# Side-chain substitutions in a minibinder for an AraC effector-binding domain

The target is an AraC effector-binding domain-containing protein from Desulfomicrobium, possibly a single domain of it. Its site is a largely hydrophobic surface of helices, strands and loops, with a few acidic side chains.

Target sequence: MQIQRKNIPAAMVLESAATLTIPEIAAFAGKVIPMLLAEAESRGMAVTGPCIFTYDGCDGSPDKEFSLTVSFPVDACRGQGAFICKEVPAHECLCTDYRGPINGIGPAWSAFTPLALQQGLALQPVGREVYVEWIDQNNAENLVELQIPLQK

Starting binder: GDFLASMDEVRERMEELIKIVKSSPSEKEKQDALEEMRNFLFYLKYMIYFYKNKRAKKLYEKYSKIYKELQ

Co-folded model of the target and the binder:
Amino acid sequence: MQIQRKNIPAAMVLESAATLTIPEIAAFAGKVIPMLLAEAESRGMAVTGPCIFTYDGCDGSPDKEFSLTVSFPVDACRGQGAFICKEVPAHECLCTDYRGPINGIGPAWSAFTPLALQQGLALQPVGREVYVEWIDQNNAENLVELQIPLQK
Amino acid sequence: GDFLASMDEVRERMEELIKIVKSSPSEKEKQDALEEMRNFLFYLKYMIYFYKNKRAKKLYEKYSKIYKELQ
């Protein structure tokens, strides 16, 4: 597993957040992703990149609630609607690529997190998944970038 | 978890929504189903343009035509 440190540029994002548990992710995401994309269109905003899932306070336990944010980068925040559009400021992260079916992402996090902690850097209790390439949930060629932001 | 709906899941949900619209529902139920169909058309469009998903293109062509007919 190769770990990189990189800079993430500032981005405008259209997003929806909820407090939920791991088993509840699929229902929430399945509901809001089509709504976010429809709202971007209605507000005159172009989606400029992949879907991003942000996990705040998730430790992998199926019973623990955490904050999940589902977001899309947009060219600019325009108009008004049901979902928040805001700037995510530039920051640094540790990252690694996971290639494979969706059910391997949990194990990938379990392998990545200890190695990231061993770097001796101050990390946020936040994980980001960037869905760089997506075919379907069972596909070996999906590409998801796993990111842990640094504290400032 | 299964975060992005698969093309099979989208197809299955669209067929359910079509059945709801055709079943003589209340006006509220009809409009809610049509709205959900419209949202999934934007999802399919995104899957076509950013992920080059060929199955999404076939579904979009099929369901955009059906959506226009059901309005």

All structures and binding outcomes here are predicted from a modeled interface, and none is measured. Each mutant is made from and compared with the template, the best design so far.

## 1. Y46I

Y46, on the binder's second helix, packs against target L37, V47 and F72 and hydrogen-bonds to the backbone of G49 and C51. What does isoleucine do here?

Prediction: The mutant comes out behind, with no reliable pose. Isoleucine is hydrophobic but probably lacks the reach, and its side chain cannot hydrogen-bond.

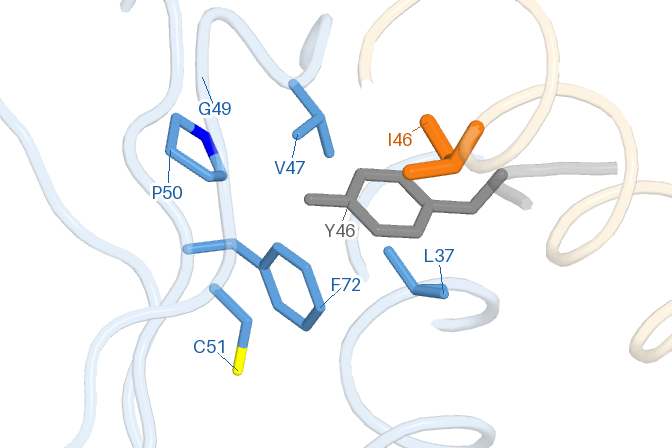
Y46I near target L37, V47, G49, C51 and F72, with the old side chain gray, the new one orange and target residues blue. Only one of the repeated predictions is pictured each time, with dashes for its possible hydrogen bonds; the discussion ignores those that don't recur across predictions.

## 2. Y46Q

How does glutamine fare where binder Y46 bonds to the target backbone at G49 and C51?

Prediction: Computed binding goes down, and the binder's placement is uncertain. Glutamine can hydrogen-bond, but presumably cannot replace the ring's packing.

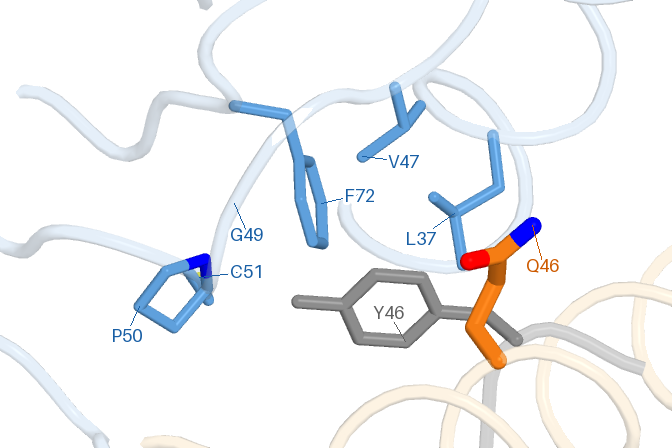
Y46Q beside target L37, G49, C51 and F72.

## 3. N39G

Binder N39, in helix 2, rests against target P34, M35 and A38. What happens with glycine?

Prediction: The calculation disfavors it and yields no dependable pose. Losing the side chain likely costs packing and loosens the helix.

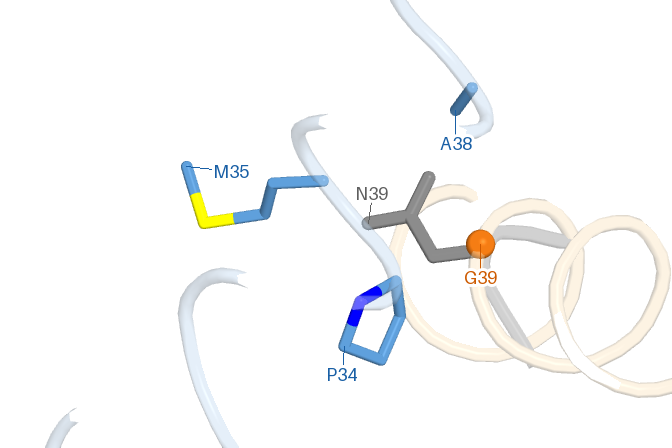
N39G opposite target P34, M35 and A38.

## 4. Y51I

Binder Y51, also in helix 2, hydrogen-bonds to the backbone of target Y131 and touches E133 and W134. How does isoleucine compare?

Prediction: It falls behind, without a trustworthy pose. A shorter side chain lacking the hydroxyl probably cannot anchor to this strand.

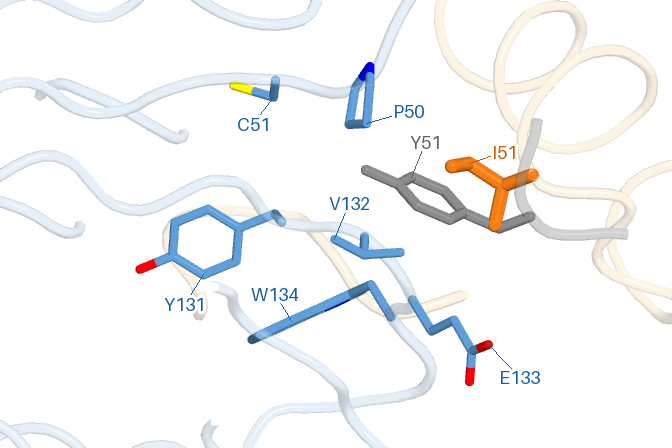
Y51I near target Y131, E133 and W134.

## 5. D2S

D2, in the binder's N-terminal loop, touches target Q137. What does the smaller, uncharged serine do?

Prediction: Computed binding is about level, and the template stays. Serine makes no lasting target contact, suggesting that touching Q137 adds little in this template.

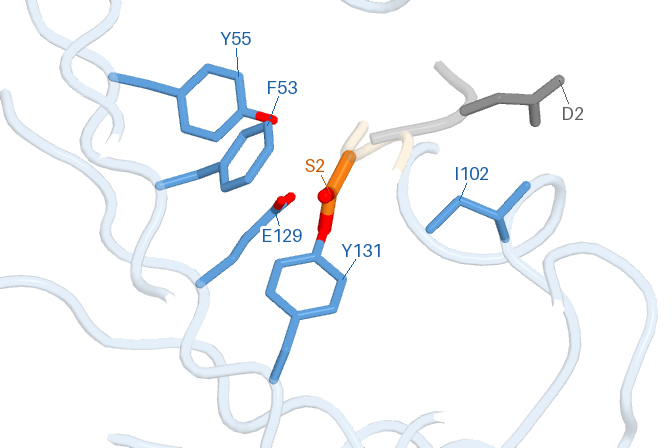
D2S, with the old binder laid onto the new pose, and target F53, I102 and Y131.

## 6. Y46D

What if aspartate takes binder Y46's place against target L37, V47 and F72?

Prediction: The substitution is disfavored, and no clear pose emerges. A short, charged side chain likely suits this hydrophobic pocket poorly.

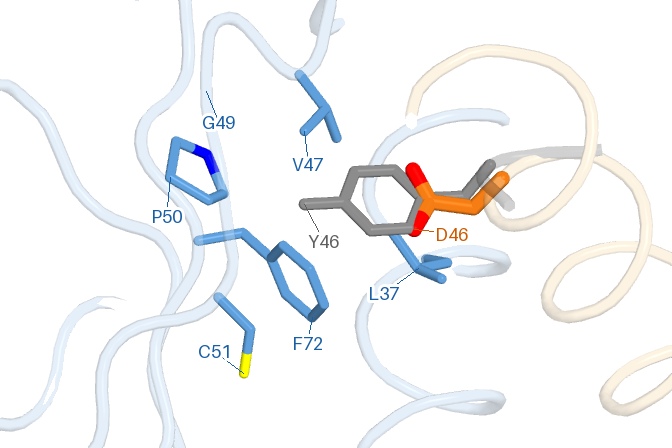
Y46D among target L37, V47 and F72.

## 7. F3W

Binder loop residue F3 sits against target I25, F53, I102 and Y131. How does the larger tryptophan fare?

Prediction: The two roughly tie, so F3 stays. Tryptophan keeps target I25, F53 and I102 but leaves Y131, so the extra bulk seems tolerated without being useful.

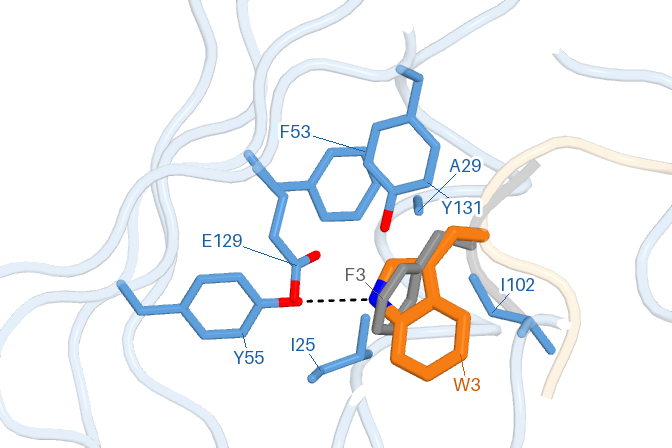
F3W beside target I25, F53, I102 and Y131.

## 8. F42V

Binder F42, in helix 2, covers target L37, A38 and E41. What follows from trimming it to valine?

Prediction: Computed binding hardly moves, and the template is unchanged. Valine retains target L37 and A38, while binder R38 and K45 gain salt bridges to target E41. These may offset lost packing, including binder N39's contact with target M35.

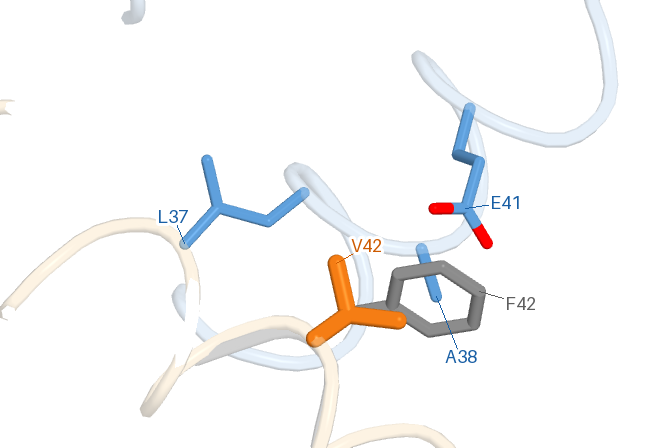
F42V facing target L37, A38 and E41.

## 9. Y46A

Binder Y46 spans target L37, V47, F72 and the nearby loop backbone. What happens with alanine?

Prediction: Computed binding drops, leaving no convincing pose. Together with isoleucine, glutamine and aspartate, this suggests the pocket prefers a long aromatic side chain with a hydrogen-bonding tip.

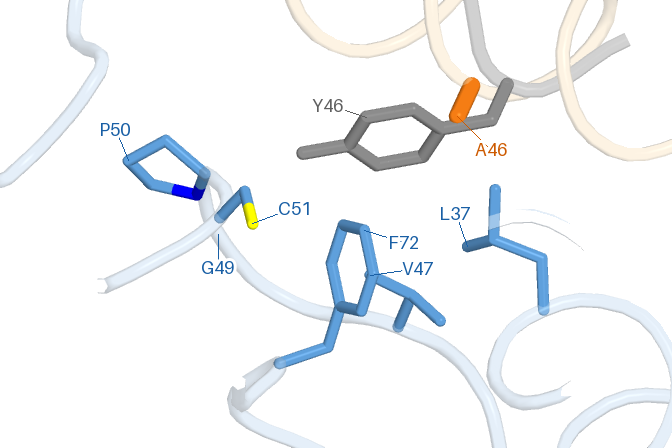
Y46A near target L37, V47, C51 and F72.

## 10. L4F

Binder loop residue L4 nestles among target I33, C51, Y131 and W134. How does phenylalanine compare?

Prediction: It comes out far ahead and becomes the template. F4 meets the same residues, probably filling the space better beside the target's aromatic rings. Binder F3 gains target A26, and binder R38 hydrogen-bonds to target S42. Binder Y46 gains target P50 but loses its bond to G49.

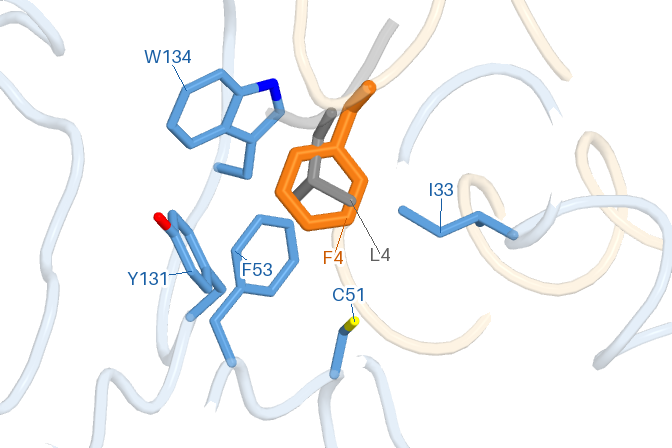
L4F among target I33, C51, Y131 and W134.

## 11. Y43F

Binder Y43, in helix 2, lies against target I33, P34 and L37. What does removing its hydroxyl do?

Prediction: The calculation disfavors the mutant. Phenylalanine keeps those neighbors and binder D2 gains a hydrogen bond to target Q137, but binder N39 and Y46 lose target M35 and P50, respectively. A subtle shift of the helix may be responsible.

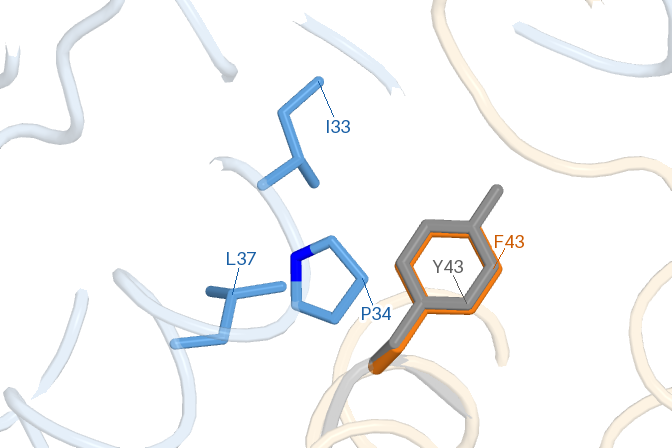
Y43F against target I33, P34 and L37.

## 12. D2N

Binder D2 still touches target Q137. How does its neutral counterpart, asparagine, fare?

Prediction: Computed binding goes down sharply. Asparagine only grazes target A26 and Q137. Binder R38 loses its bond to target S42, and binder Y46 trades target P50 for the G49 bond. Charge loss alone is a poor explanation, since serine was tolerated in the earlier template, and the size of the drop remains unexplained.

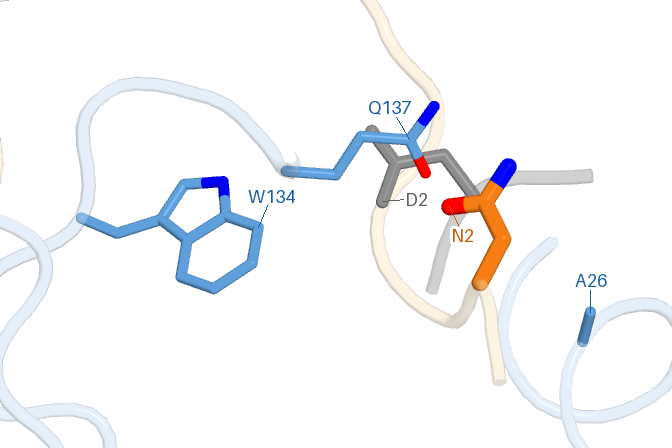
D2N near target A26, W134 and Q137.

## 13. Y43Q

What if glutamine replaces binder Y43 against target I33, P34 and L37?

Prediction: This mutant lands far behind. Glutamine touches the same residues, but contacts shift elsewhere. Binder F3 leaves target I25 and A26 for Y131 and W134, binder F4 loses target Y131, and binder M7's backbone bonds to target D136. The tyrosine ring may help hold the binder's loop in position.

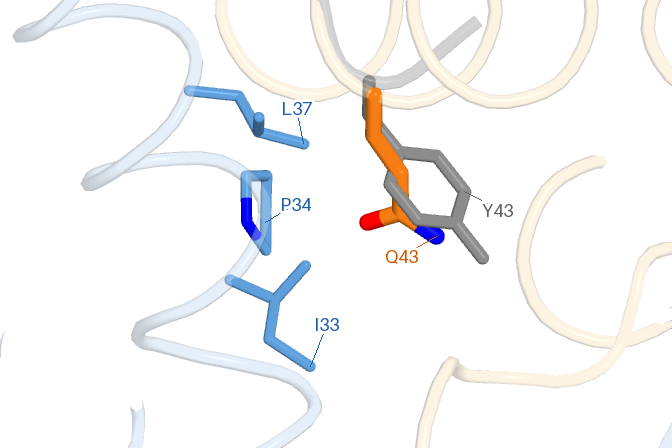
Y43Q beside target I33, P34 and L37.

## 14. F3Y

Binder F3 now contacts target I25, A26, F53 and I102. What does adding a hydroxyl do?

Prediction: The calculation favors tyrosine, which joins F4 in the template. The contacts are unchanged and do not explain the gain.

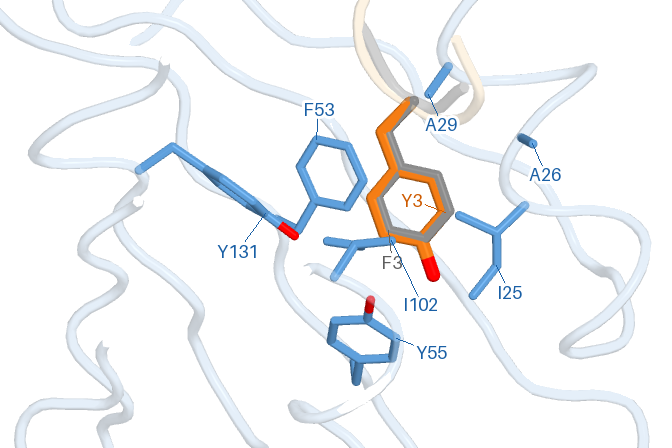
F3Y among target I25, A26, F53 and I102.

## 15. F50Q

Binder F50, in helix 2, lies along target V47, T48 and G49. How does glutamine compare?

Prediction: Computed binding goes up, and Q50 is carried forward. It touches target G49 and P50, while binder Y46 loses its P50 contact. A flexible polar side chain may suit this stretch of loop backbone better than a ring.

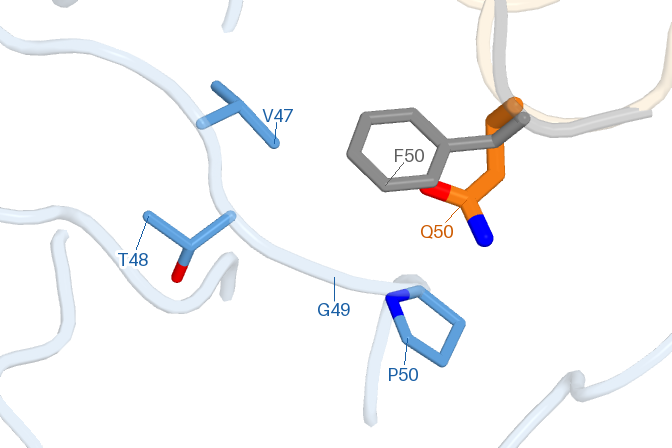
F50Q alongside target V47, T48, G49 and P50.

## 16. A5P

Binder loop residue A5 has no consistent target contact. What does the more rigid proline do?

Prediction: The result is essentially a draw, so A5 stays. Proline touches target G30, binder Y3 gains a backbone hydrogen bond to that glycine, and binder Y46 regains its bond to target G49. Binder Q50 loses target P50. Added contacts need not raise predicted binding.

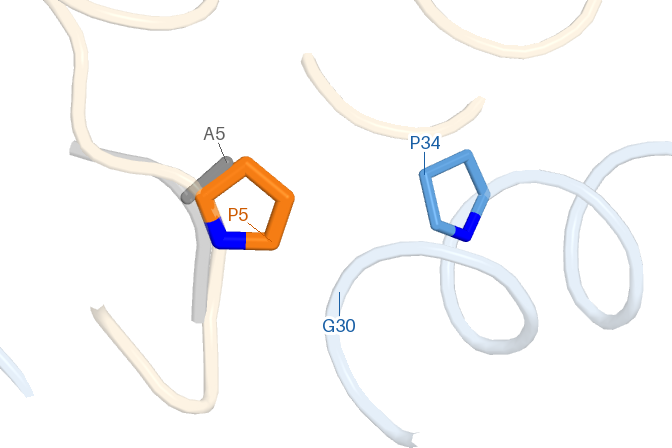
A5P near target G30 and P34.

## 17. F42A

What happens when binder F42, over target L37, A38 and E41, shrinks to alanine?

Prediction: The mutant comes out ahead and becomes the template. Alanine keeps target L37 and A38, binder K45 forms a salt bridge with target E41, and binder Y46 regains target P50. Binder R38 loses its bond to target S42. Removing the ring may open access to E41, but valine allowed that bridge in an earlier template without a gain, so this explanation is partial.

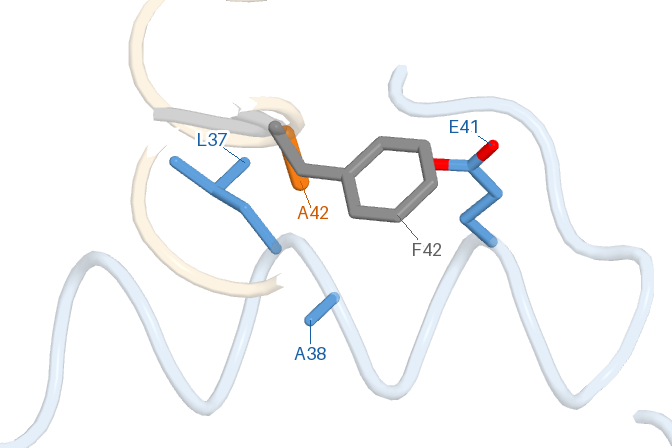
F42A facing target L37, A38 and E41.

## What does this target want from a binder?

The best design combines F3Y, L4F, F42A and F50Q. It comes out far ahead of the start in the prediction, with a confidently modeled interface.

Final binder: GDYFASMDEVRERMEELIKIVKSSPSEKEKQDALEEMRNFLAYLKYMIYQYKNKRAKKLYEKYSKIYKELQ

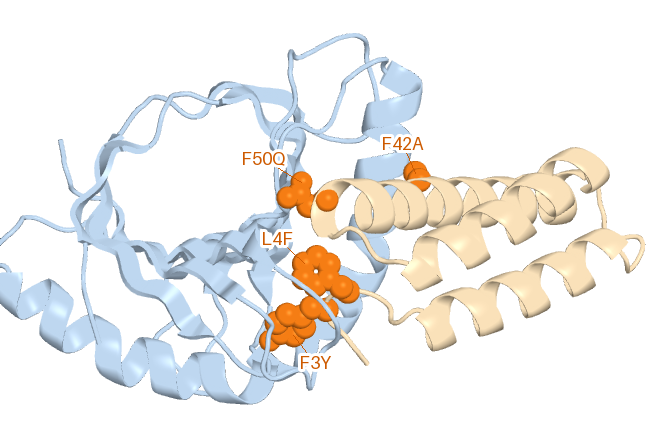
The final complex, with the target pale blue, the binder pale orange and side chains that differ from the start as orange spheres.

The predictions favor aromatic residues in the binder's N-terminal loop: tyrosine at 3, against target I25, F53 and I102, and especially phenylalanine at 4, beside target Y131 and W134. On helix 2, they favor keeping N39 and the tyrosines at 43, 46 and 51, the last two of which combine packing with hydrogen bonds to the target backbone. They prefer a small alanine at binder position 42, near target E41, and a polar glutamine at binder position 50.

They disfavor glycine at 39, asparagine at 2, and every replacement tried for those three tyrosines, even the removal of the hydroxyl at 43.